# Mutating an antibody against an Immunity protein 40 domain-containing protein

The target is an Immunity protein 40 domain-containing protein from Moraxellaceae.

Target sequence: MPIELIQDFFVLCNDEKILILGGDIYEKLQDGQFVATYDNWYYEGYNFSESIEMANIYLNKLNEENLYVSFILNN

Starting antibody Fv, numbered sequentially along each chain: VH: EVQLVQSGAEVKKPGESLKISCKGSGYTRNIPPIGWVRQMPGKGLEWMGIIKPYNSDIRYSPSFQGQVTISADKSITTAYLQWSSLKASDTAMYYCARSNPLGYIAYWGQGTLVTVSS VL: DIVMTQTPLSSPVTLGQPASISCRSSQSFRRRSGFTRLSWLQQRPGQPPRLLIYDASDRASGVPDRFSGSGAGTDFTLKISRVEAEDVGVYYCMQQLRSPRTFGGGTKVEIK

The predicted pose of the binder on its target:
């Protein structure tokens, strides 16, 4: 998922009470290939709103274009 | 509180197999990424590789690719480091280390001393 | 692989005086993201490594404020403003910019 779309995804997660366990960040190269970065986070708790807030704080520190996130979701 | 408890010291001969363990505690819902670090006697730290149990991603440093196997058992919150055939040059202290929520390596096991001698 | 070069190899320091440890990277930490993936570790004698500094300058929980990290690009510095007896050990920088993770060669801090 492009980083630009995360706010819409967070609205969905909040409405559906989806627990975000973490995520991995990928860079899309000019040829369309995705390469893994070392940027990732994880959430250890059980609170849906807290998990979304942690994801939001982490991803808002990313300030580059062409970044994609692969979220790890509960269930 | 996060704790990483490693299996006890090992004395082995060249050619023998070995599997050492790192059991984590303080997890709530997920096993965080767990890495392995070698420290040869009197030397610095060397990154061996890391496993992300939540997506089964295993990444090795090139010099350790094919030399060791990293694995995990999520049901008992345990990561493993394994050799099929030990060499004398595998004599070292081995640490497991866990990422914090921001992906930095922050928590370390007590170490497992492996001695391989003929 | 990114080579991390630490200087000095040994830093004997008078108790209560400052110490400064340098870490130089073979590749620039150009900001691909808002993170600077450079950490500092402390290894006291006979103990496992301990995280001191992450993101180049952020102190880990429980780390005294006499420890500070700075730097950008290829050059990073760990400073101890007033060395105490408990600060004896080996200090490592560690990069998480590119696979594989690599460490600096270490700097031994000791009281003279």
């Amino acid at each position: 998922m492009p980083i630009e779309l995360i706010q819409d995804f967070f609205v969905l997660c909040n409405d559906e009470k989806i627990l975000i366990l973490g995520g991995d960040i990928y860079e899309k190269l000019q040829d369309g290939q995705f390469v893994a970065t070392y940027d990732n986070w994880y959430y250890e708790g059980y609170n849906f709103s807290e998990s979304i807030e942690m994801a939001n704080i982490y991803l808002n520190k990313l300030n580059e274009e062409n970044l994609y996130v692969s979220f790890i979701l509960n269930n | 509180e996060v704790q990483l408890v490693q299996s006890g010291a090992e004395v082995k001969k060249p050619g023998e197999s070995l599997k050492i363990s790192c059991k984590g505690s303080g997890y709530t819902r997920n096993i965080p990424p767990i890495g392995w670090v070698r420290q040869m006697p009197g030397k610095g730290l060397e990154w061996m590789g890391i496993i992300k149990p939540y997506n089964s991603d295993i990444r090795y440093s090139p010099s350790f690719q094919g030399q060791v196997t990293i694995s995990a058992d999520k049901s008992i919150t345990t990561a493993y480091l394994q050799w099929s055939s030990l060499k004398a040059s595998d004599t070292a202290m081995y640490y497991c280390a866990r990422s914090n929520p921001l992906g930095y390596i922050a928590y370390w096991g007590q170490g497992t001393l492996v001695t391989v001698s003929s | 692989d990114i080579v991390m070069t630490q200087t000095p190899l040994s830093s004997p320091v008078t108790l209560g005086q400052p110490a400064s440890i340098s870490c130089r990277s073979s590749q620039s930490f150009r900001r691909r993201s808002g993170f600077t993936r450079l950490s500092w570790l402390q290894q006291r004698p006979g103990q496992p490594p301990r995280l001191l500094i992450y993101d180049a300058s952020d102190r880990a929980s429980g780390v005294p404020d006499r420890f500070s990290g700075s730097g950008a690009g290829t050059d990073f510095t760990l400073k101890i403003s007033r060395v105490e007896a408990e600060d004896v050990g080996v200090y490592y920088c560690m990069q998480q910019l590119r696979s594989p993770r690599t460490f600096g060669g270490g700097t031994k801090v000791e009281i003279k």

Every structure and outcome here is a computed prediction, not a lab measurement.

## Heavy-chain R98Y + light-chain F35L

Heavy-chain R98 hydrogen-bonds to target Y42 and forms a salt bridge with E44, while light-chain F35 rests against target Y58, K61 and L62. According to the model, replacing both decreases binding.

The variant cannot be placed reliably on the target. Losing either the positive charge or the aromatic ring could be responsible.

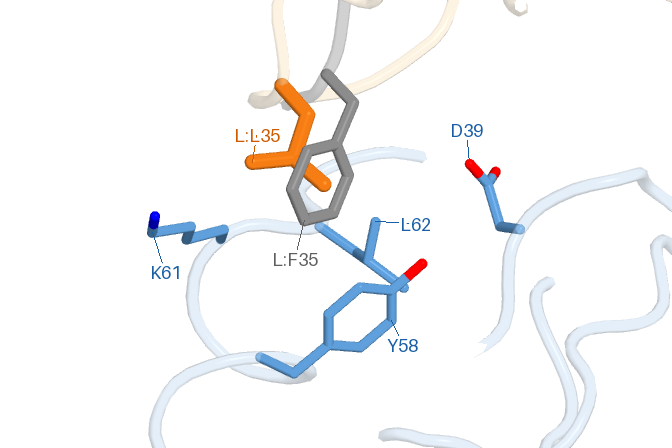
Light-chain F35L, with the old side chain in gray, the new one in orange, and target D39, Y58, K61 and L62 in blue. Only one of the repeated predictions is pictured each time, with dashes for its possible hydrogen bonds; a bond that most other predictions lack is treated as absent in the text.

## Heavy-chain N100L

Heavy-chain N100 only grazes target Y42. With leucine here, predicted affinity is lower than for the parent sequence, still the starting design.

No trustworthy binding arrangement emerges, and such a faint original contact does not explain the loss.

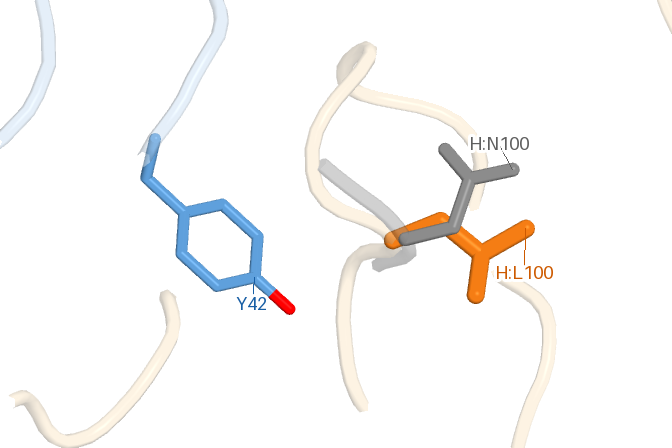
Heavy-chain N100L with target Y42.

## Light-chain G34S

Light-chain G34 shares a backbone hydrogen bond with target K61. With serine installed, the antibody is expected to bind about equally well.

Serine also bonds to K61's backbone and packs against that residue, suggesting room for a small side chain. The parent sequence stays.

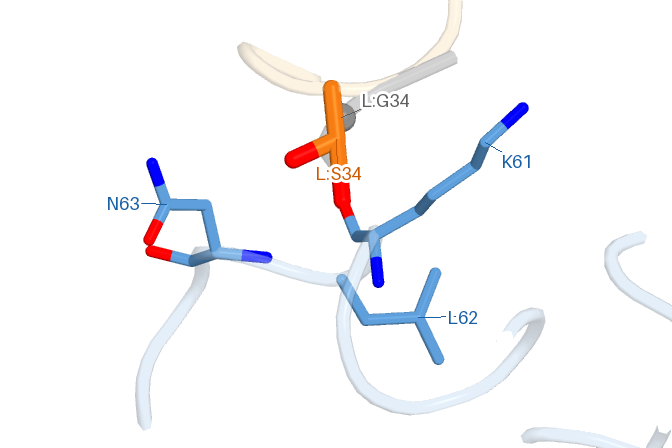
Light-chain G34S with target K61, L62 and N63.

## Heavy-chain R98Y+S99V

Heavy-chain R98 engages target Y42 and E44, and the backbone of heavy-chain S99 also bonds to Y42. The variant is predicted to bind far less tightly than the parent sequence.

Its position on the target is uncertain. Both R98Y variants suffer, which hints that the salt bridge matters, though neither isolates that mutation.

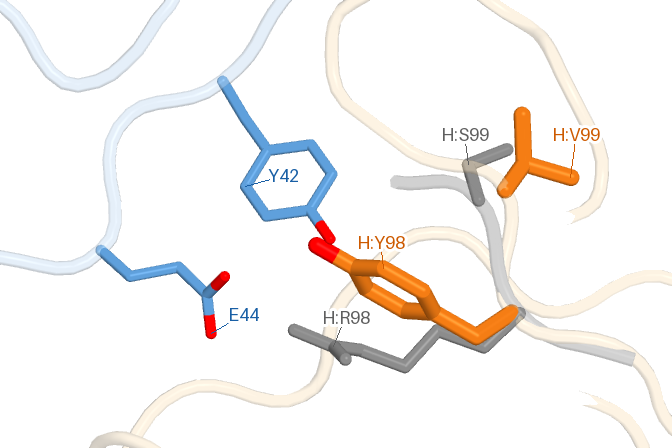
Heavy-chain R98Y+S99V laid onto the parent's pose, with target Y42 and E44.

## Heavy-chain N100S + light-chain F35Y

Heavy-chain N100 brushes target Y42, and light-chain F35 covers target Y58, K61 and L62. With both mutated, the target is expected to find the antibody a largely unchanged partner.

Both new residues keep those contacts, probably because serine stays compact and polar while tyrosine preserves the ring. Neither is carried forward.

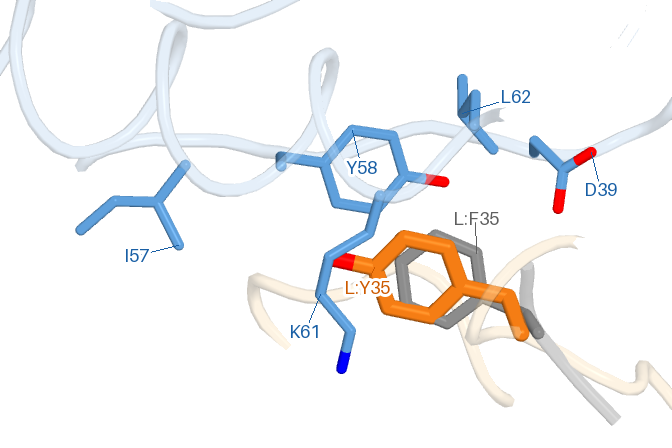
Light-chain F35Y with target Y58, K61, L62 and nearby residues.

## Light-chain F35R

This mutation swaps the ring lying against target Y58, K61 and L62 for a flexible, charged side chain. Once it is introduced, the antibody becomes a weaker binder in the prediction.

The new contacts are unresolved, but arginine plausibly fits this partly hydrophobic patch poorly and may repel K61.

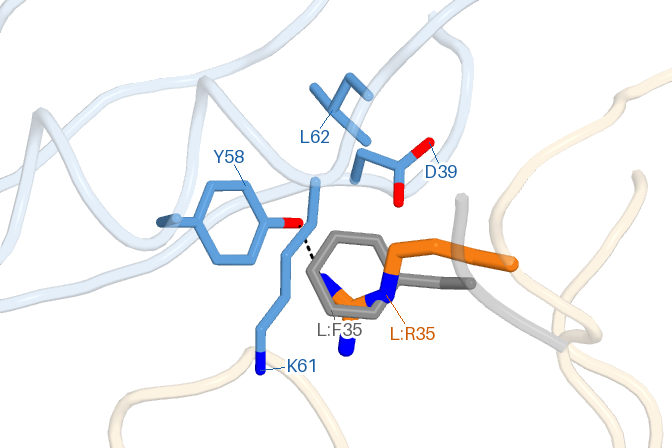
Light-chain F35R with target D39, Y58, K61 and L62.

## Heavy-chain G103F + light-chain L97A

Heavy-chain G103 makes slight contact with target N40, as light-chain L97 does with target Y38. In the model, the pair of mutations reduces binding.

There is no dependable complex to inspect. Phenylalanine might crowd its loop, or alanine might remove internal support.

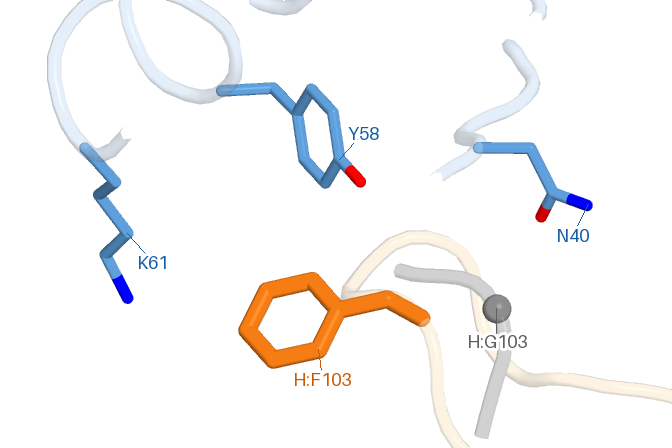
Heavy-chain G103F with target N40, Y58 and K61.

## Heavy-chain P33V

P33, in the first heavy-chain binding loop, sits against target Y42. With valine, predicted affinity is higher than for the parent sequence.

Valine itself merely skims target N40. However, heavy-chain R29 gains hydrogen bonds to the backbones of target Y43 and E44, and heavy-chain I31 now meets target L21. Removing proline's constraint may let the loop settle better. This variant becomes the parent sequence.

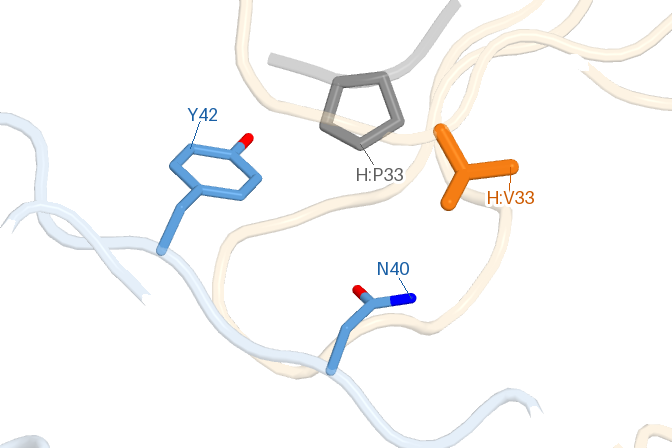
Heavy-chain P33V with target N40 and Y42.

## Heavy-chain P32V + light-chain F35Y

Heavy-chain P32 leans on target Y42, and light-chain F35 on target Y58, K61 and L62. With both mutations installed, the antibody is modelled as a roughly equivalent binder.

Both replacements preserve that packing, which probably explains the tie. Tyrosine adds a hydrogen bond to target Y58's backbone without evident net benefit. The parent sequence stays.

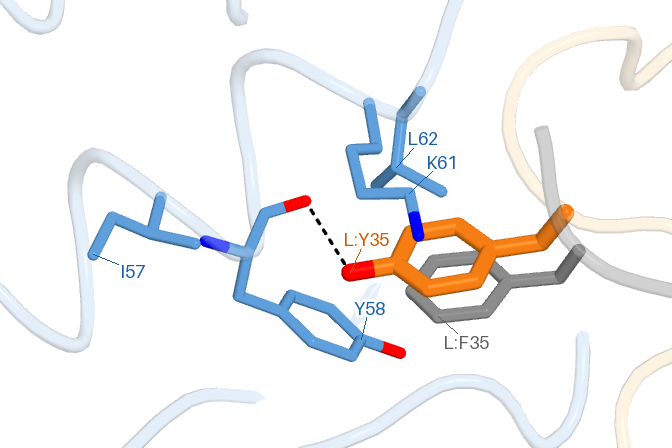
Light-chain F35Y with target I57, Y58, K61 and L62.

## Heavy-chain Y104E + light-chain S99L

Heavy-chain Y104 has no consistent target contact, while light-chain S99 touches and hydrogen-bonds to target Y38. This variant is predicted to bind more tightly than the parent sequence.

Leucine gives up the hydrogen bond but keeps the packing, and heavy-chain K52 and D57 join it around target Y38. That ring may favor fuller burial. Heavy-chain E104 makes no stable target contact, though an indirect contribution is possible. Both mutations are carried forward.

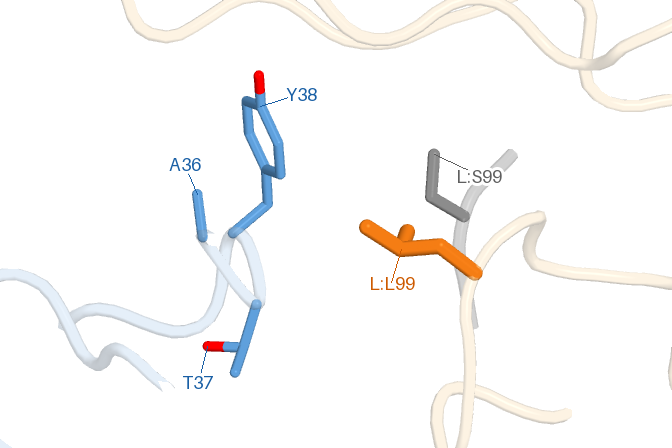
Light-chain S99L with target A36, T37 and Y38.

## Heavy-chain Y54R

Y54, in the second heavy-chain loop, rests on target I72. With arginine there, the target is expected to find the antibody a looser partner.

Arginine still reaches I72, but heavy-chain I31 loses its hold on target L21, N40 and Y42. That disturbance to the neighboring loop may outweigh contacts gained elsewhere.

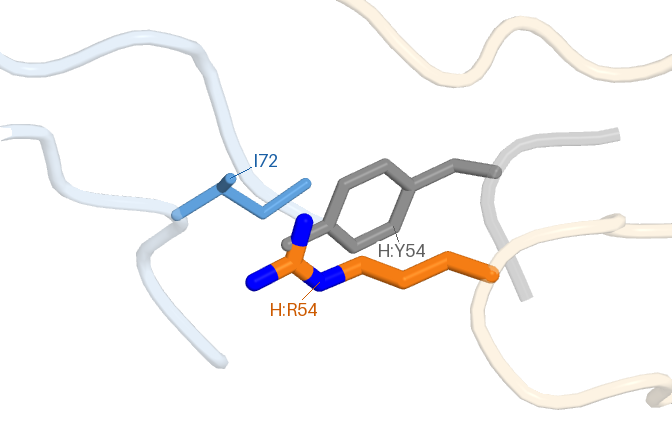
Heavy-chain Y54R with target I72.

## Heavy-chain D57F + light-chain F35W

Heavy-chain D57 flanks target Y38, and light-chain F35 still covers target Y58, K61 and L62. Once both are mutated, the antibody becomes a weaker predicted binder.

Tryptophan keeps the same partners, but heavy-chain F57 contacts target A36 instead, and heavy-chain K52 and I58 lose interactions with target Y38. Disruption around Y38 is a plausible cause, although tryptophan's bulk could also matter.

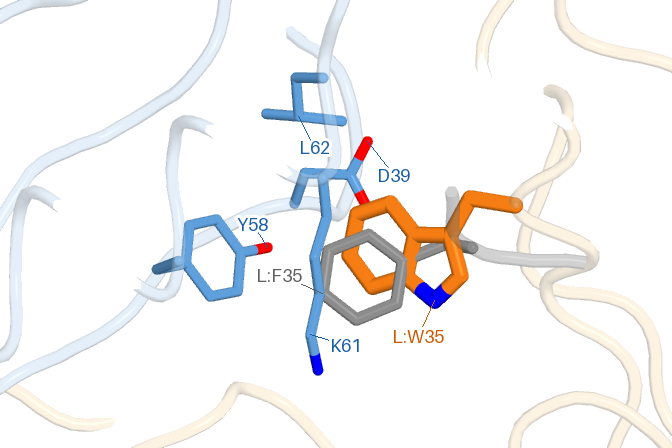
Light-chain F35W with target D39, Y58, K61 and L62.

## Heavy-chain S99N + light-chain F35Y

Heavy-chain S99 now scarcely reaches target N40 and Y42, while light-chain F35 lies against target Y58, K61 and L62. According to the model, these mutations increase binding.

Asparagine hydrogen-bonds to both the backbone and side chain of target N40. Tyrosine packs against target K61 and L62, and heavy-chain E104 gains a salt bridge to K61. Since earlier F35Y variants only tied, asparagine's longer polar reach is the likelier explanation, though it is not tested alone. Both mutations enter the parent sequence.

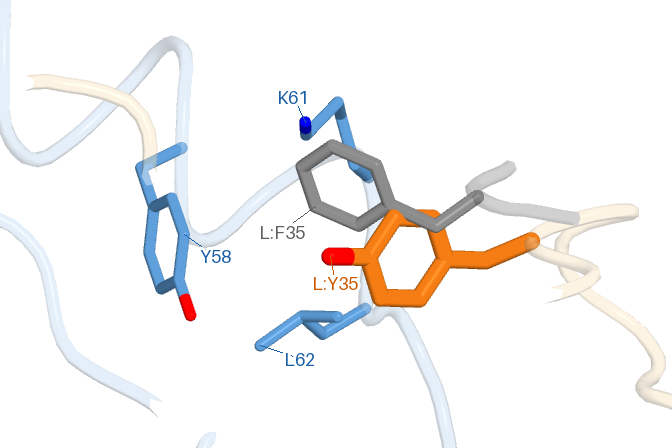
Light-chain F35Y with target Y58, K61 and L62.

## Heavy-chain P32G+I58T

Heavy-chain P32 presses against target Y42, and heavy-chain I58 lightly touches target Y38. The variant's computed affinity is similar to that of the parent sequence.

Glycine loses most of that packing, and threonine remains peripheral. New hydrogen bonds from heavy-chain T28 and R29 to target E44 may compensate. Neither mutation is kept.

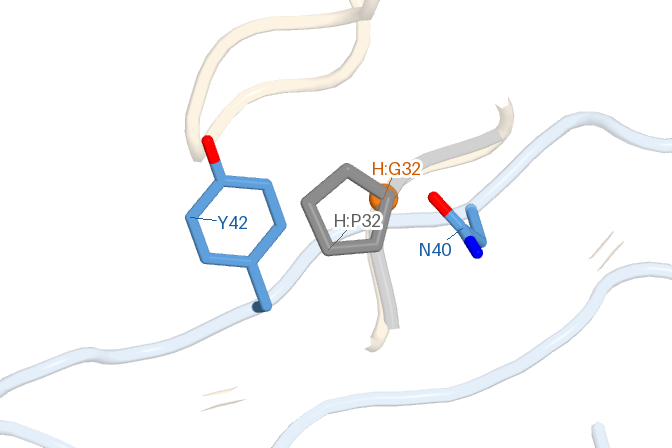
Heavy-chain P32G with target N40 and Y42.

## Heavy-chain R29F+N100V

Heavy-chain R29 lies against target L21, and heavy-chain N100 grazes target Y42. With both replaced, the antibody is predicted to be an inferior binder.

Phenylalanine meets target E44 instead of L21, arguably a poorer match for a nonpolar ring. Valine's contact stays faint, but the N100L result suggests that a hydrophobic residue here could also hurt.

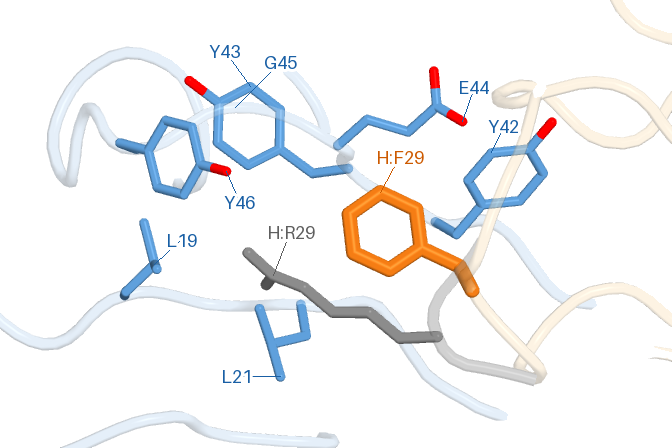
Heavy-chain R29F with target L21, E44 and surrounding residues.

## Heavy-chain P33V+S99N+Y104E + light-chain F35Y+S99L

The best design combines these mutations. It is predicted to bind far better than the starting antibody, with moderate confidence in its modelled interface.

Final sequence: VH: EVQLVQSGAEVKKPGESLKISCKGSGYTRNIPVIGWVRQMPGKGLEWMGIIKPYNSDIRYSPSFQGQVTISADKSITTAYLQWSSLKASDTAMYYCARNNPLGEIAYWGQGTLVTVSS VL: DIVMTQTPLSSPVTLGQPASISCRSSQSFRRRSGYTRLSWLQQRPGQPPRLLIYDASDRASGVPDRFSGSGAGTDFTLKISRVEAEDVGVYYCMQQLRLPRTFGGGTKVEIK

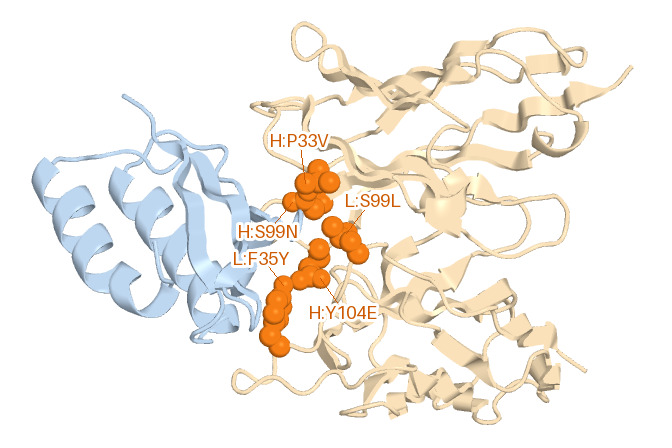
The final complex, with the target in pale blue, the antibody in pale orange and the mutated side chains as orange spheres.

## What this target wants from a binder

The predictions favor close packing around target Y38 and Y42. Y38 is surrounded by light-chain L99 and heavy-chain V33, I50, D57 and R59. Y42 takes nonpolar packing from heavy-chain I31, P32 and P101, plus a hydrogen bond from heavy-chain R98. Valine is preferred over proline at heavy-chain 33, and asparagine at heavy-chain 99 suits target N40.

Target K61 and L62 appear to want phenylalanine or tyrosine at light-chain 35. Complementary charges complete the modelled interface: heavy-chain E104 and light-chain D55 pair with target K61, heavy-chain K52 with target D24, and light-chain R31, R37 and R98 with target E64, D39 and E27, respectively.

The predictions disfavor arginine at light-chain 35 or heavy-chain 54, and leucine at heavy-chain 100, where small polar residues look safer. Heavy-chain R29F, D57F, R98Y and G103F also warrant caution, although each of these added rings appears only alongside another mutation.